# Side-chain swaps in a minibinder against a DUF1659 domain-containing protein

The target was a DUF1659 domain-containing protein from Clostridiaceae.

Target sequence: MAYKKLVNKTRLAFKFKLGVDHKGNDIFKNFYIYGISEKAPDNEITKIANFINENFLPYPNNTKIKLKVDYIYIKENEENE

Starting minibinder: DELEDILRDLKFMLIEFLKIETKEERKEFKKRLLKVAKRYSKVSKDEKILRKFRRRVKRAIKEENIANVLLITLSSVIEELKERQ

Structure prediction before any mutation:
């Protein structure tokens, strides 16, 4: 009996600067877009993530695009029952 | 206003685009995107932005580049909204 690897969830993660605290330290906030298709091409993901970072986030300071993927393993004959 | 409504619709479509899994969903998305792009063409009041938009989106449609149709339309709407302020 073999296991089938499935994507459990996928999300784009953004981190952006809200401002500075009273000591001069940067304050950051996370923003997530859930449900990214495992079939979405990398070039579409990166184009759209970059557009969001440049146009919709305050103080865009992300140099990396982060796609977080969780996997789950399920026994293969589960769907036959 | 209508231009801001179009922007809101395009923002939802931007997120939706990354969730498409099937050819049928992609075809339906394309249809809806082209309707929104046409709606922008009808309500735009900036002739310079609209002329540039039409040239760019026509090429993206010819190339079957749905991502570019979406991003060009978003960029044009955002640019026009900024010019109004």
């Amino acid at each position: 009996m073999a296991y089938k690897k499935l994507v459990n969830k996928t999300r784009l993660a953004f981190k952006f600067k809200l401002g500075v605290d009273h000591k001069g330290n940067d304050i950051f906030k996370n923003f997530y877009i859930y449900g990214i298709s495992e079939k979405a091409p990398d070039n579409e993901i990166t184009k759209i993530a970059n557009f969001i970072n440049e146009n919709f986030l305050p103080y865009p300071n992300n140099t990396k695009i982060k796609l977080k993927v969780d996997y789950i393993y399920i026994k293969e004959n589960e769907e036959n029952e | 206003d209508e231009l801001e409504d179009i922007l809101r619709d395009l923002k939802f479509m931007l997120i939706e685009f990354l969730k498409i899994e099937t050819k049928e969903e992609r075809k339906e998305f394309k249809k809806r995107l082209l309707k929104v792009a046409k709606r922008y063409s009808k309500v735009s009041k900036d002739e310079k932005i609209l002329r540039k938009f039409r040239r760019r989106v026509k090429r993206a449609i010819k190339e079957e580049n749905i991502a570019n149709v979406l991003l060009i339309t978003l960029s044009s709407v955002i640019e026009e909204l900024k010019e109004r302020q």

All structures and binding changes here were predicted by a computational model, not measured.

## Mutant 1

The binder received Ile15Phe, Ile20Leu and Leu74Ile. Ile15 had rested on target Ile33 and Leu74 on target Phe51, while the Ile20 backbone hydrogen-bonded to target Ser37. Predicted affinity fell sharply, and the model could not place the binder reliably. The swaps all preserved hydrophobicity, so side-chain shape may have mattered.

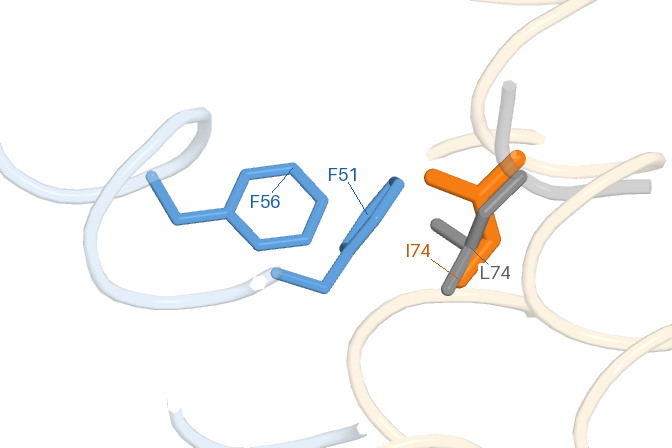
Leu74Ile beside target Phe51 and Phe56, with the old side chain gray, the new one orange and target residues blue. These views use one predicted model apiece and draw its polar contacts as dashes; only those that persist from model to model count as bonds in the text.

## Mutant 2

This mutant combined Phe17Met, Leu18Tyr, Lys19Phe and Ala67Ile. Phe17 had lain against target Glu44 and Ile48. Leu18 had nestled among target Ile36, Ile45 and Ile48, with a backbone-to-backbone hydrogen bond to Ser37; Lys19 and Ala67 only grazed the target. The set was predicted to weaken binding greatly, leaving no dependable complex. Tyrosine may have been too bulky and polar for the isoleucine cluster.

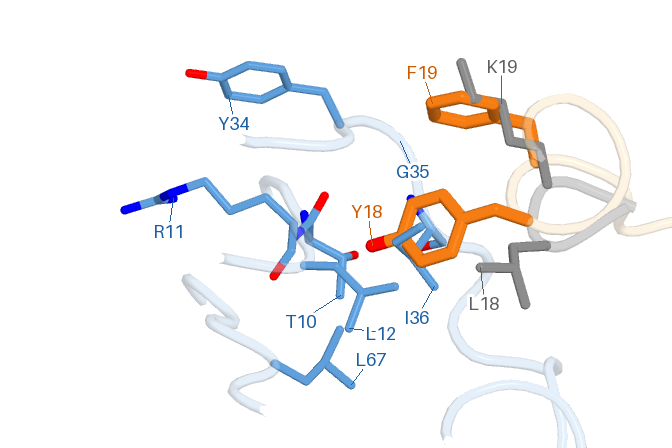
Leu18Tyr and Lys19Phe, overlaid on the earlier pose near target Leu12, Tyr34, Gly35 and Ile36.

## Mutant 3

Leu14Phe, Leu18Trp, Arg26Gln and Leu74Ala came next. Leu14 had contacted target Ile48, Ile52 and Phe56, and Arg26 had formed a salt bridge with target Glu44. Leu18 and Leu74 had covered the target's isoleucine cluster and Phe51, respectively. The modelled interface deteriorated severely and its geometry became uncertain. Crowding by the new rings was plausible, as was a penalty for losing the charge pair.

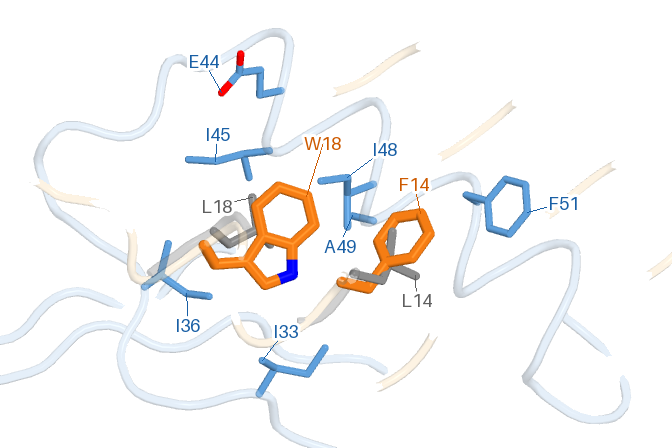
Leu18Trp and Leu14Phe on the earlier pose, with target Ile36, Ile45, Ile48 and Phe51.

## Mutant 4

Leu18Val, Lys19Leu and Ile20Leu altered the end of the binder's first helix and the following loop, which had met target residues Tyr34 through Ser37. By the model, this mutant was far less likely to bind, and no trustworthy arrangement emerged. Valine, shorter than leucine and less suited to helices, may have underfilled the isoleucine cluster.

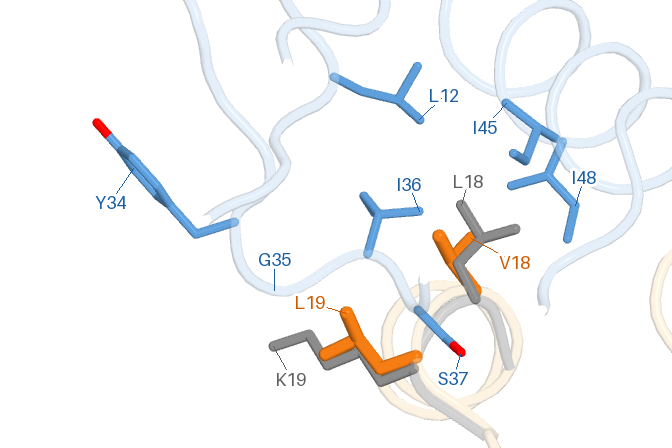
Leu18Val and Lys19Leu on the earlier pose, near target Tyr34, Ile36, Ser37 and Ile48.

## Mutant 5

Leu14His, Ile15Leu and Leu18Gln replaced first-helix residues that had covered target Ile33, Ile36, Ile45, Ile48, Ile52 and Phe56. The combination was predicted to be highly damaging, with the binder's position unresolved. Histidine and glutamine probably fitted poorly because these nonpolar side chains offered them no hydrogen-bond partners.

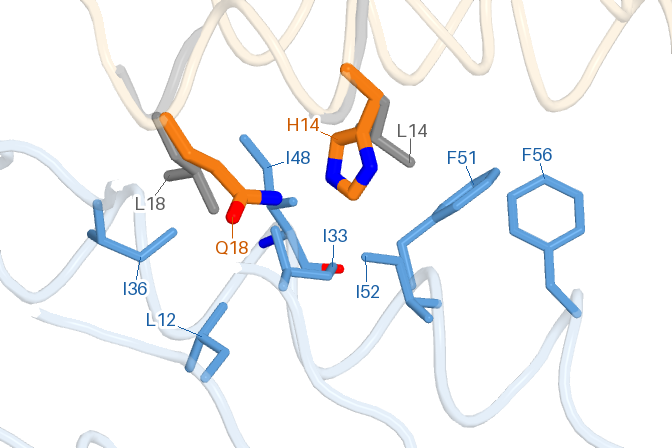
Leu18Gln and Leu14His on the earlier pose, facing target Ile36, Ile48, Ile52 and Phe56.

## Mutant 6

The swaps were Lys11Arg, Leu14Met, Ile15Val and Ala67Gly. Lys11 and Leu14 had shared target Phe56, Ile15 had touched target Ile33, and Ala67 had brushed target Glu44. Predicted affinity dropped steeply, and no new contacts could be assigned. Individually modest changes may have added up, with valine shedding packing surface and glycine loosening the binder's fourth helix.

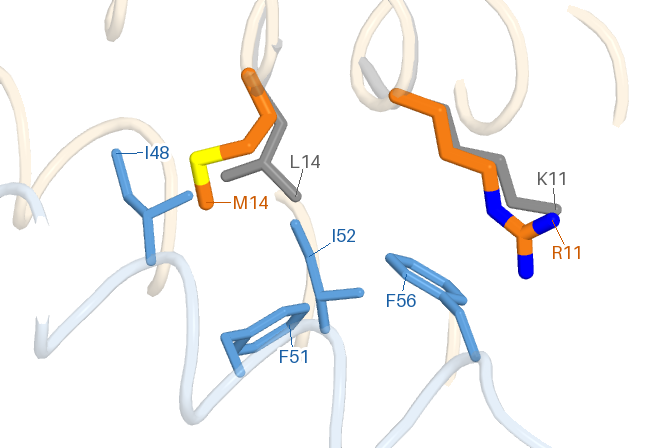
Leu14Met and Lys11Arg on the earlier pose, beside target Ile48, Phe51, Ile52 and Phe56.

## Mutant 7

This mutant carried Lys19Arg, Glu21Pro, Arg26Gln and Leu71Phe. Lys19 had been peripheral, whereas Glu21 had touched target Ser37 and made a backbone hydrogen bond with Lys39. Arg26 had paired with target Glu44, and Leu71 had leaned on target Lys47 and Phe51. Binding was predicted to weaken drastically, without a credible bound structure. Proline may have distorted the binder's loop, although the other swaps could equally have contributed.

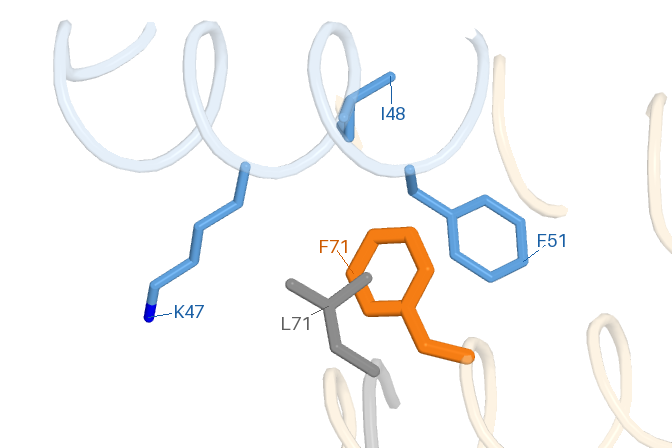
Leu71Phe with target Lys47, Ile48 and Phe51.

## Mutant 8

Leu14Ser and Leu18Ala were joined by Asn65Gln and Asn68Glu. The leucines had flanked target Ile48; Asn65 had skimmed target Lys47, and Asn68 had hydrogen-bonded to it. The mutant was much less likely to bind, by the model, which found no convincing placement. Shortening both leucines presumably removed more hydrophobic packing than a possible charge pair with Lys47 could repay.

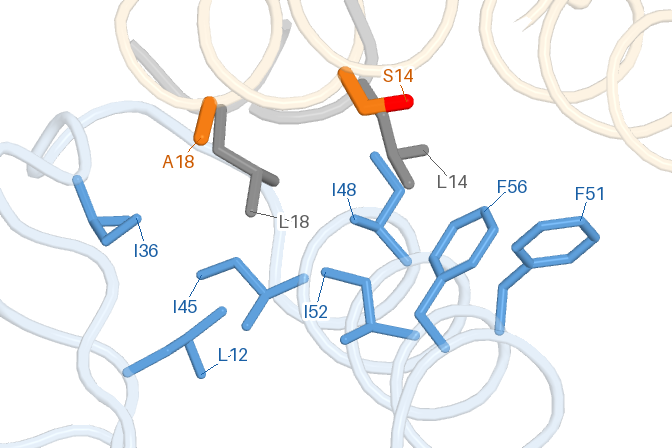
Leu18Ala and Leu14Ser on the earlier pose, opposite target Ile36, Ile45, Ile48 and Ile52.

## Mutant 9

Leu18Arg, Glu21Arg and Leu74Val changed the binder's contacts with the target's isoleucine cluster, Ser37–Lys39 loop and Phe51, respectively. Predicted affinity fell a long way, and the docking was unreliable. Burying the charge of Arg18 among isoleucines would be costly, and Arg21 might have repelled target Lys39.

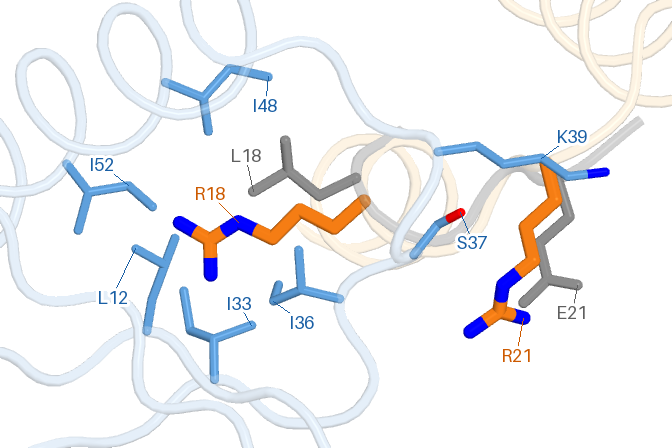
Leu18Arg and Glu21Arg on the earlier pose, near target Ile36, Ser37, Lys39 and Ile48.

## Mutant 10

Ile20Leu accompanied Leu71Phe, Leu74Met and Ile78Arg. The Ile20 backbone had bonded to target Ser37. The other residues had lined up on the fourth helix around target Phe51, with Ile78 also reaching target Asn55 and Phe56. The modelled interface deteriorated badly, leaving its contacts undefined. Added bulk and charge may have disrupted the aliphatic surface facing the target's rings.

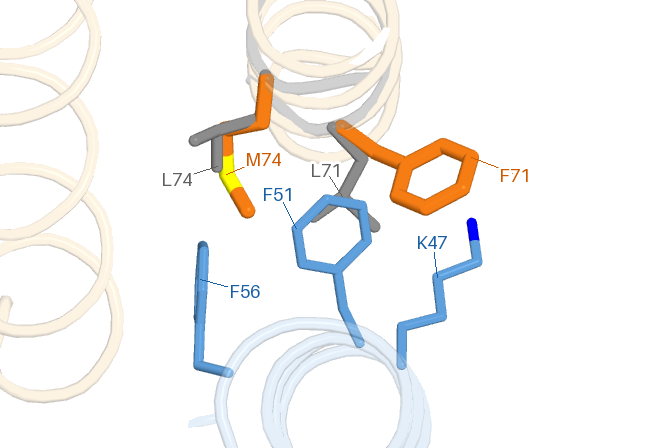
Leu71Phe and Leu74Met on the earlier pose, with target Lys47, Phe51 and Phe56.

## Mutant 11

Lys11Leu, Glu21Asp, Val57Phe and Ala67Leu were tested together. Lys11 had touched target Phe56, and Glu21 target Ser37 and Lys39. Val57 had no persistent target contact, and Ala67 scarcely reached target Glu44. Predicted affinity rose, and this mutant became the running best, carrying all its swaps forward.

Leu67 now lay against target Glu44, Lys47 and Ile48, while Leu11 retained Phe56. Asp21 hydrogen-bonded to target Ser37, but the backbone bonds made by binder positions 20 and 21 disappeared. Leu18 additionally reached target Ile33, and Phe57 stayed off the interface. Leu67 plausibly filled space that alanine had left empty, although no swap was isolated.

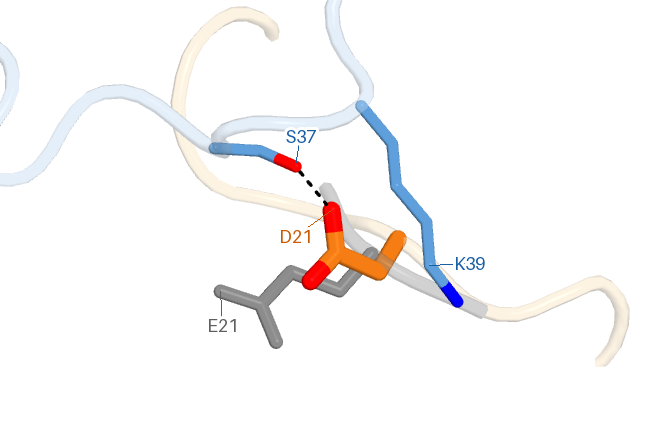
Glu21Asp beside target Ser37 and Lys39.

## Mutant 12

The running best received Leu14Lys, Leu67Arg and Ser75Lys. Leu14 had contacted target Ile48 and Ile52, Leu67 had spanned target Glu44, Lys47 and Ile48, and Ser75 had grazed target Phe51. The swaps were predicted to be severely damaging, and the complex lost any well-defined arrangement. Positive charges probably suited neither the nonpolar surface around Ile48 nor the neighboring Lys47.

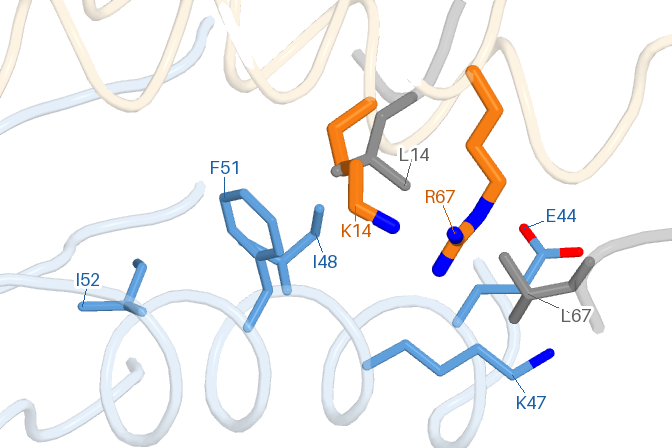
Leu14Lys and Leu67Arg with target Glu44, Lys47, Ile48 and Ile52.

## Mutant 13

Asp21Thr, Arg26Lys and Asn68Tyr replaced the polar partners of target Ser37, Glu44 and Lys47, respectively. Predicted affinity fell markedly. Thr21 only brushed Ser37, and neither Lys26 nor Tyr68 held a lasting contact. Binder Lys19 settled against target Gly35, while Leu18 left target Ile33. The lost polar links were a likely cause; keeping the positive charge at position 26 had not preserved the salt bridge.

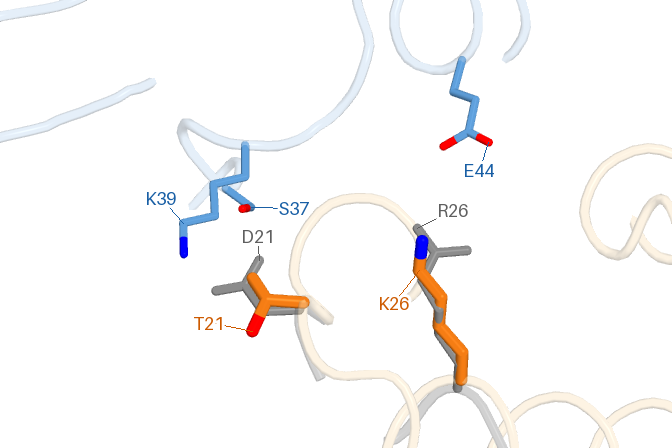
Asp21Thr and Arg26Lys near target Ser37, Lys39 and Glu44.

## Mutant 14

This mutant combined Ile15Leu, Lys19Val, Ile20Asn and Ile78Tyr. Ile15 had rested on target Ile33, Lys19 and Ile20 had lightly touched the target's loop around Ser37, and Ile78 had met target Phe51, Asn55 and Phe56. By the model, binding became far less likely, with no reliable orientation. Tyrosine may have crowded the target's rings, but the cause remained unresolved.

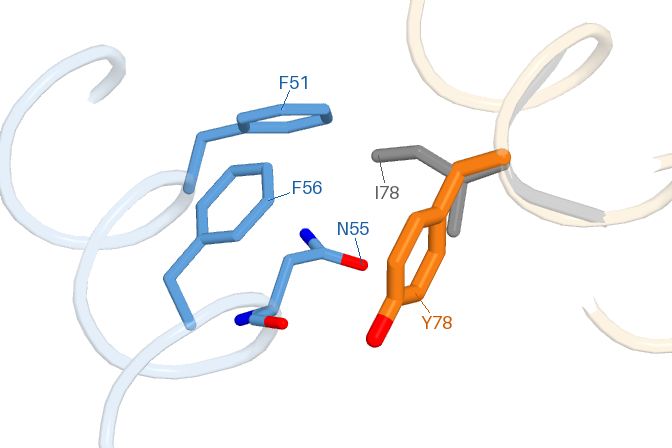
Ile78Tyr on the earlier pose, beside target Phe51, Asn55 and Phe56.

## Mutant 15

Phe17Val, Leu18Phe, Leu71Gly and Ile78Val involved both binding helices. Phe17 and Leu18 had shared target Ile48, while Leu71 and Ile78 had shared target Phe51. The set was predicted to weaken binding severely, and the binder could not be positioned with confidence. The smaller residues probably left gaps, while Phe18 may have overfilled the isoleucine cluster.

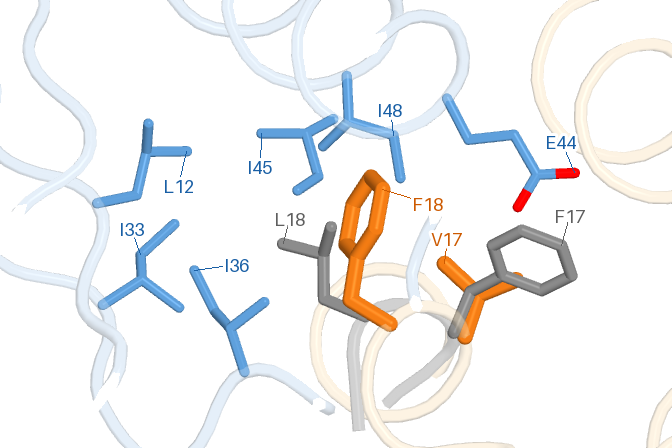
Leu18Phe and Phe17Val on the earlier pose, near target Ile36, Glu44, Ile45 and Ile48.

## Mutant 16

Leu67Ala, Ile72Val and Leu74Gln all lay in the fourth helix. Leu67 had covered target Glu44, Lys47 and Ile48, Leu74 had touched target Phe51, and Ile72 had no regular target partner. Predicted affinity plunged, and the binding mode became indeterminate. Alanine at position 67 had supported an interface in the starting design, so polar Gln74 facing an aromatic ring seemed a likely contributor.

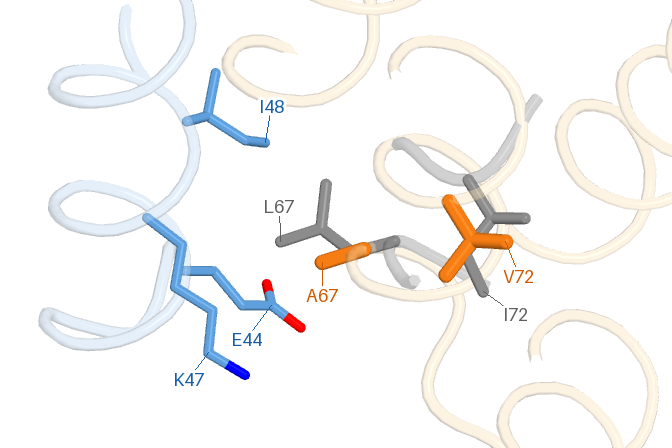
Leu67Ala and Ile72Val with target Glu44, Lys47 and Ile48.

## Mutant 17

Leu11Lys and Asp21Glu restored starting residues, alongside Ser75Gly. Leu11 had touched target Phe56, Asp21 had bonded to target Ser37, and Ser75 had skimmed target Phe51. The swaps were predicted to be tolerated, with essentially no change, and the running best was retained. Lys11 still met Phe56, presumably through its hydrocarbon stem, Glu21 bonded to and lay against Ser37, and Gly75 remained marginal. This suggested that mutant 11 owed its gain mainly to Leu67 or Phe57, of which only Leu67 touched the target.

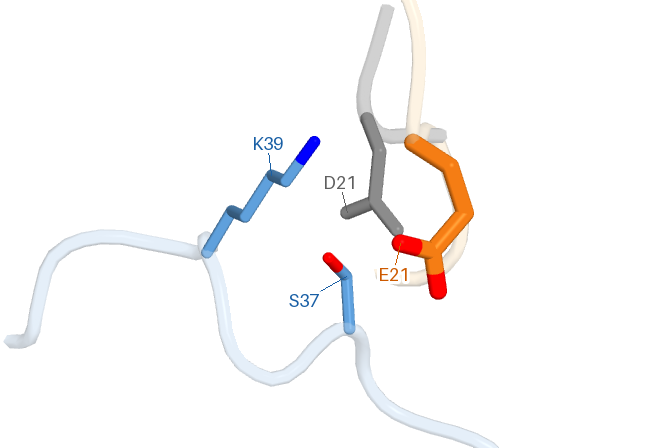
Asp21Glu beside target Ser37 and Lys39.

## Mutant 18

The swaps were Phe17Leu, Leu74Val, Ser75Ala and Ile78Met. Phe17 had contacted target Glu44 and Ile48, and the others had bordered target Phe51, Ser75 only faintly. Predicted affinity fell, though less than for most earlier mutants.

Leu17 kept target Ile48 but lost Glu44. Val74 still touched Phe51, Ala75 had no lasting contact, and Met78 retained only Asn55 and Phe56. Binder Leu14 and Leu18 lost target Ile52 and Ile33, respectively. Thinner packing apparently outweighed new hydrogen bonds from Lys19 to the target's Tyr34 backbone and from the Ile20 backbone to target Ser37.

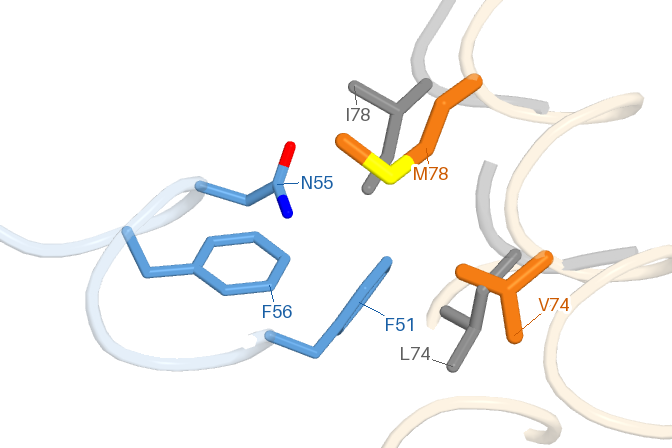
Ile78Met and Leu74Val with target Phe51, Asn55 and Phe56.

## Mutant 19

Leu7Arg, Arg56Lys and Glu64Gly changed binder residues that had made no sustained target contact. The modelled interface improved, and the mutant became the running best.

Arg7 reached target Phe56, while Lys56 and Gly64 stayed off the interface. Binder Leu74 also gained Phe56, and Lys19 hydrogen-bonded to the target's Tyr34 backbone. Meanwhile, binder Leu14, Phe17 and Leu67 lost target Ile52, Ile48 and Lys47, respectively. Arginine's long, flat-ended side chain suits an exposed aromatic ring and may explain the gain, but indirect effects of the other swaps were not excluded.

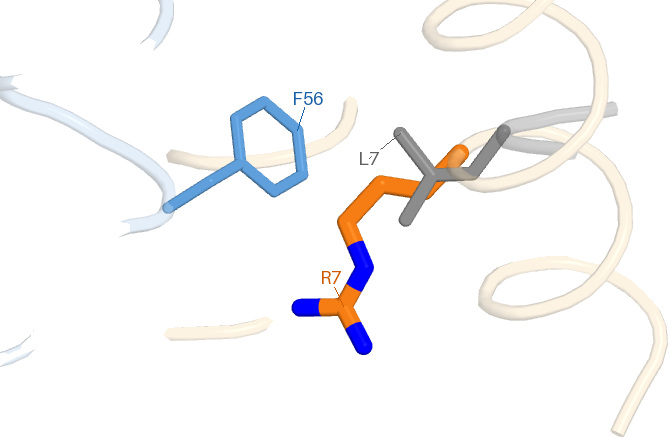
Leu7Arg beside target Phe56.

## What the predictions favored

Mutant 19 was the best design overall, with a confidently modelled interface and predicted binding far stronger than at the start. It retained Leu7Arg, Lys11Leu, Glu21Asp, Arg56Lys, Val57Phe, Glu64Gly and Ala67Leu.

Final minibinder: DELEDIRRDLLFMLIEFLKIDTKEERKEFKKRLLKVAKRYSKVSKDEKILRKFRRKFKRAIKEGNILNVLLITLSSVIEELKERQ

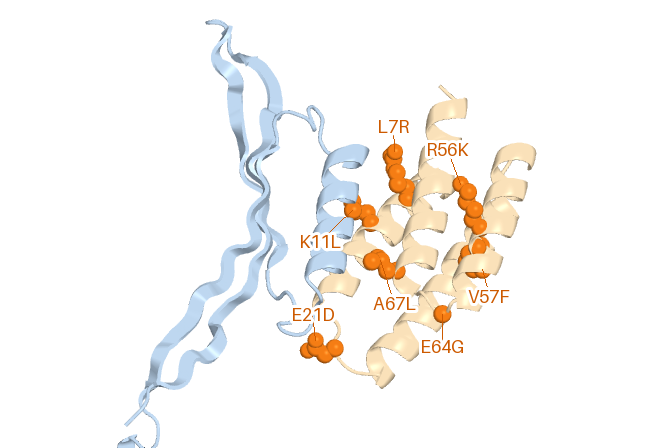
The final complex, with the target pale blue, the binder pale orange and side chains differing from the start as orange spheres.

The predictions favored medium-sized aliphatic side chains against the target's hydrophobic face. Binder Leu18 sat among target Ile33, Ile36, Ile45 and Ile48, with Ile15 also on Ile33 and Leu14 on Ile48 and Phe51. Leu71, Leu74 and Ile78 surrounded target Phe51, and Leu67 added packing against Glu44 and Ile48.

At the edges, the model favored binder Phe17 against target Glu44, and long side chains near target Phe56: arginine at position 7 and leucine or lysine at 11. The target's Ser37 accepted either aspartate or glutamate at binder position 21, alongside its backbone bond with Leu18, and the Tyr34 backbone offered a hydrogen bond to Lys19.

Every mutant that replaced binder Leu14 or Leu18 fared far worse, as did those replacing Arg26 or Asn68, although the latter pair was not among the final contacts. Because swaps always came in groups, these remained associations. The predictions favored keeping that core, extending packing at its rim, and avoiding charges, polar groups, bulky rings or truncations within it.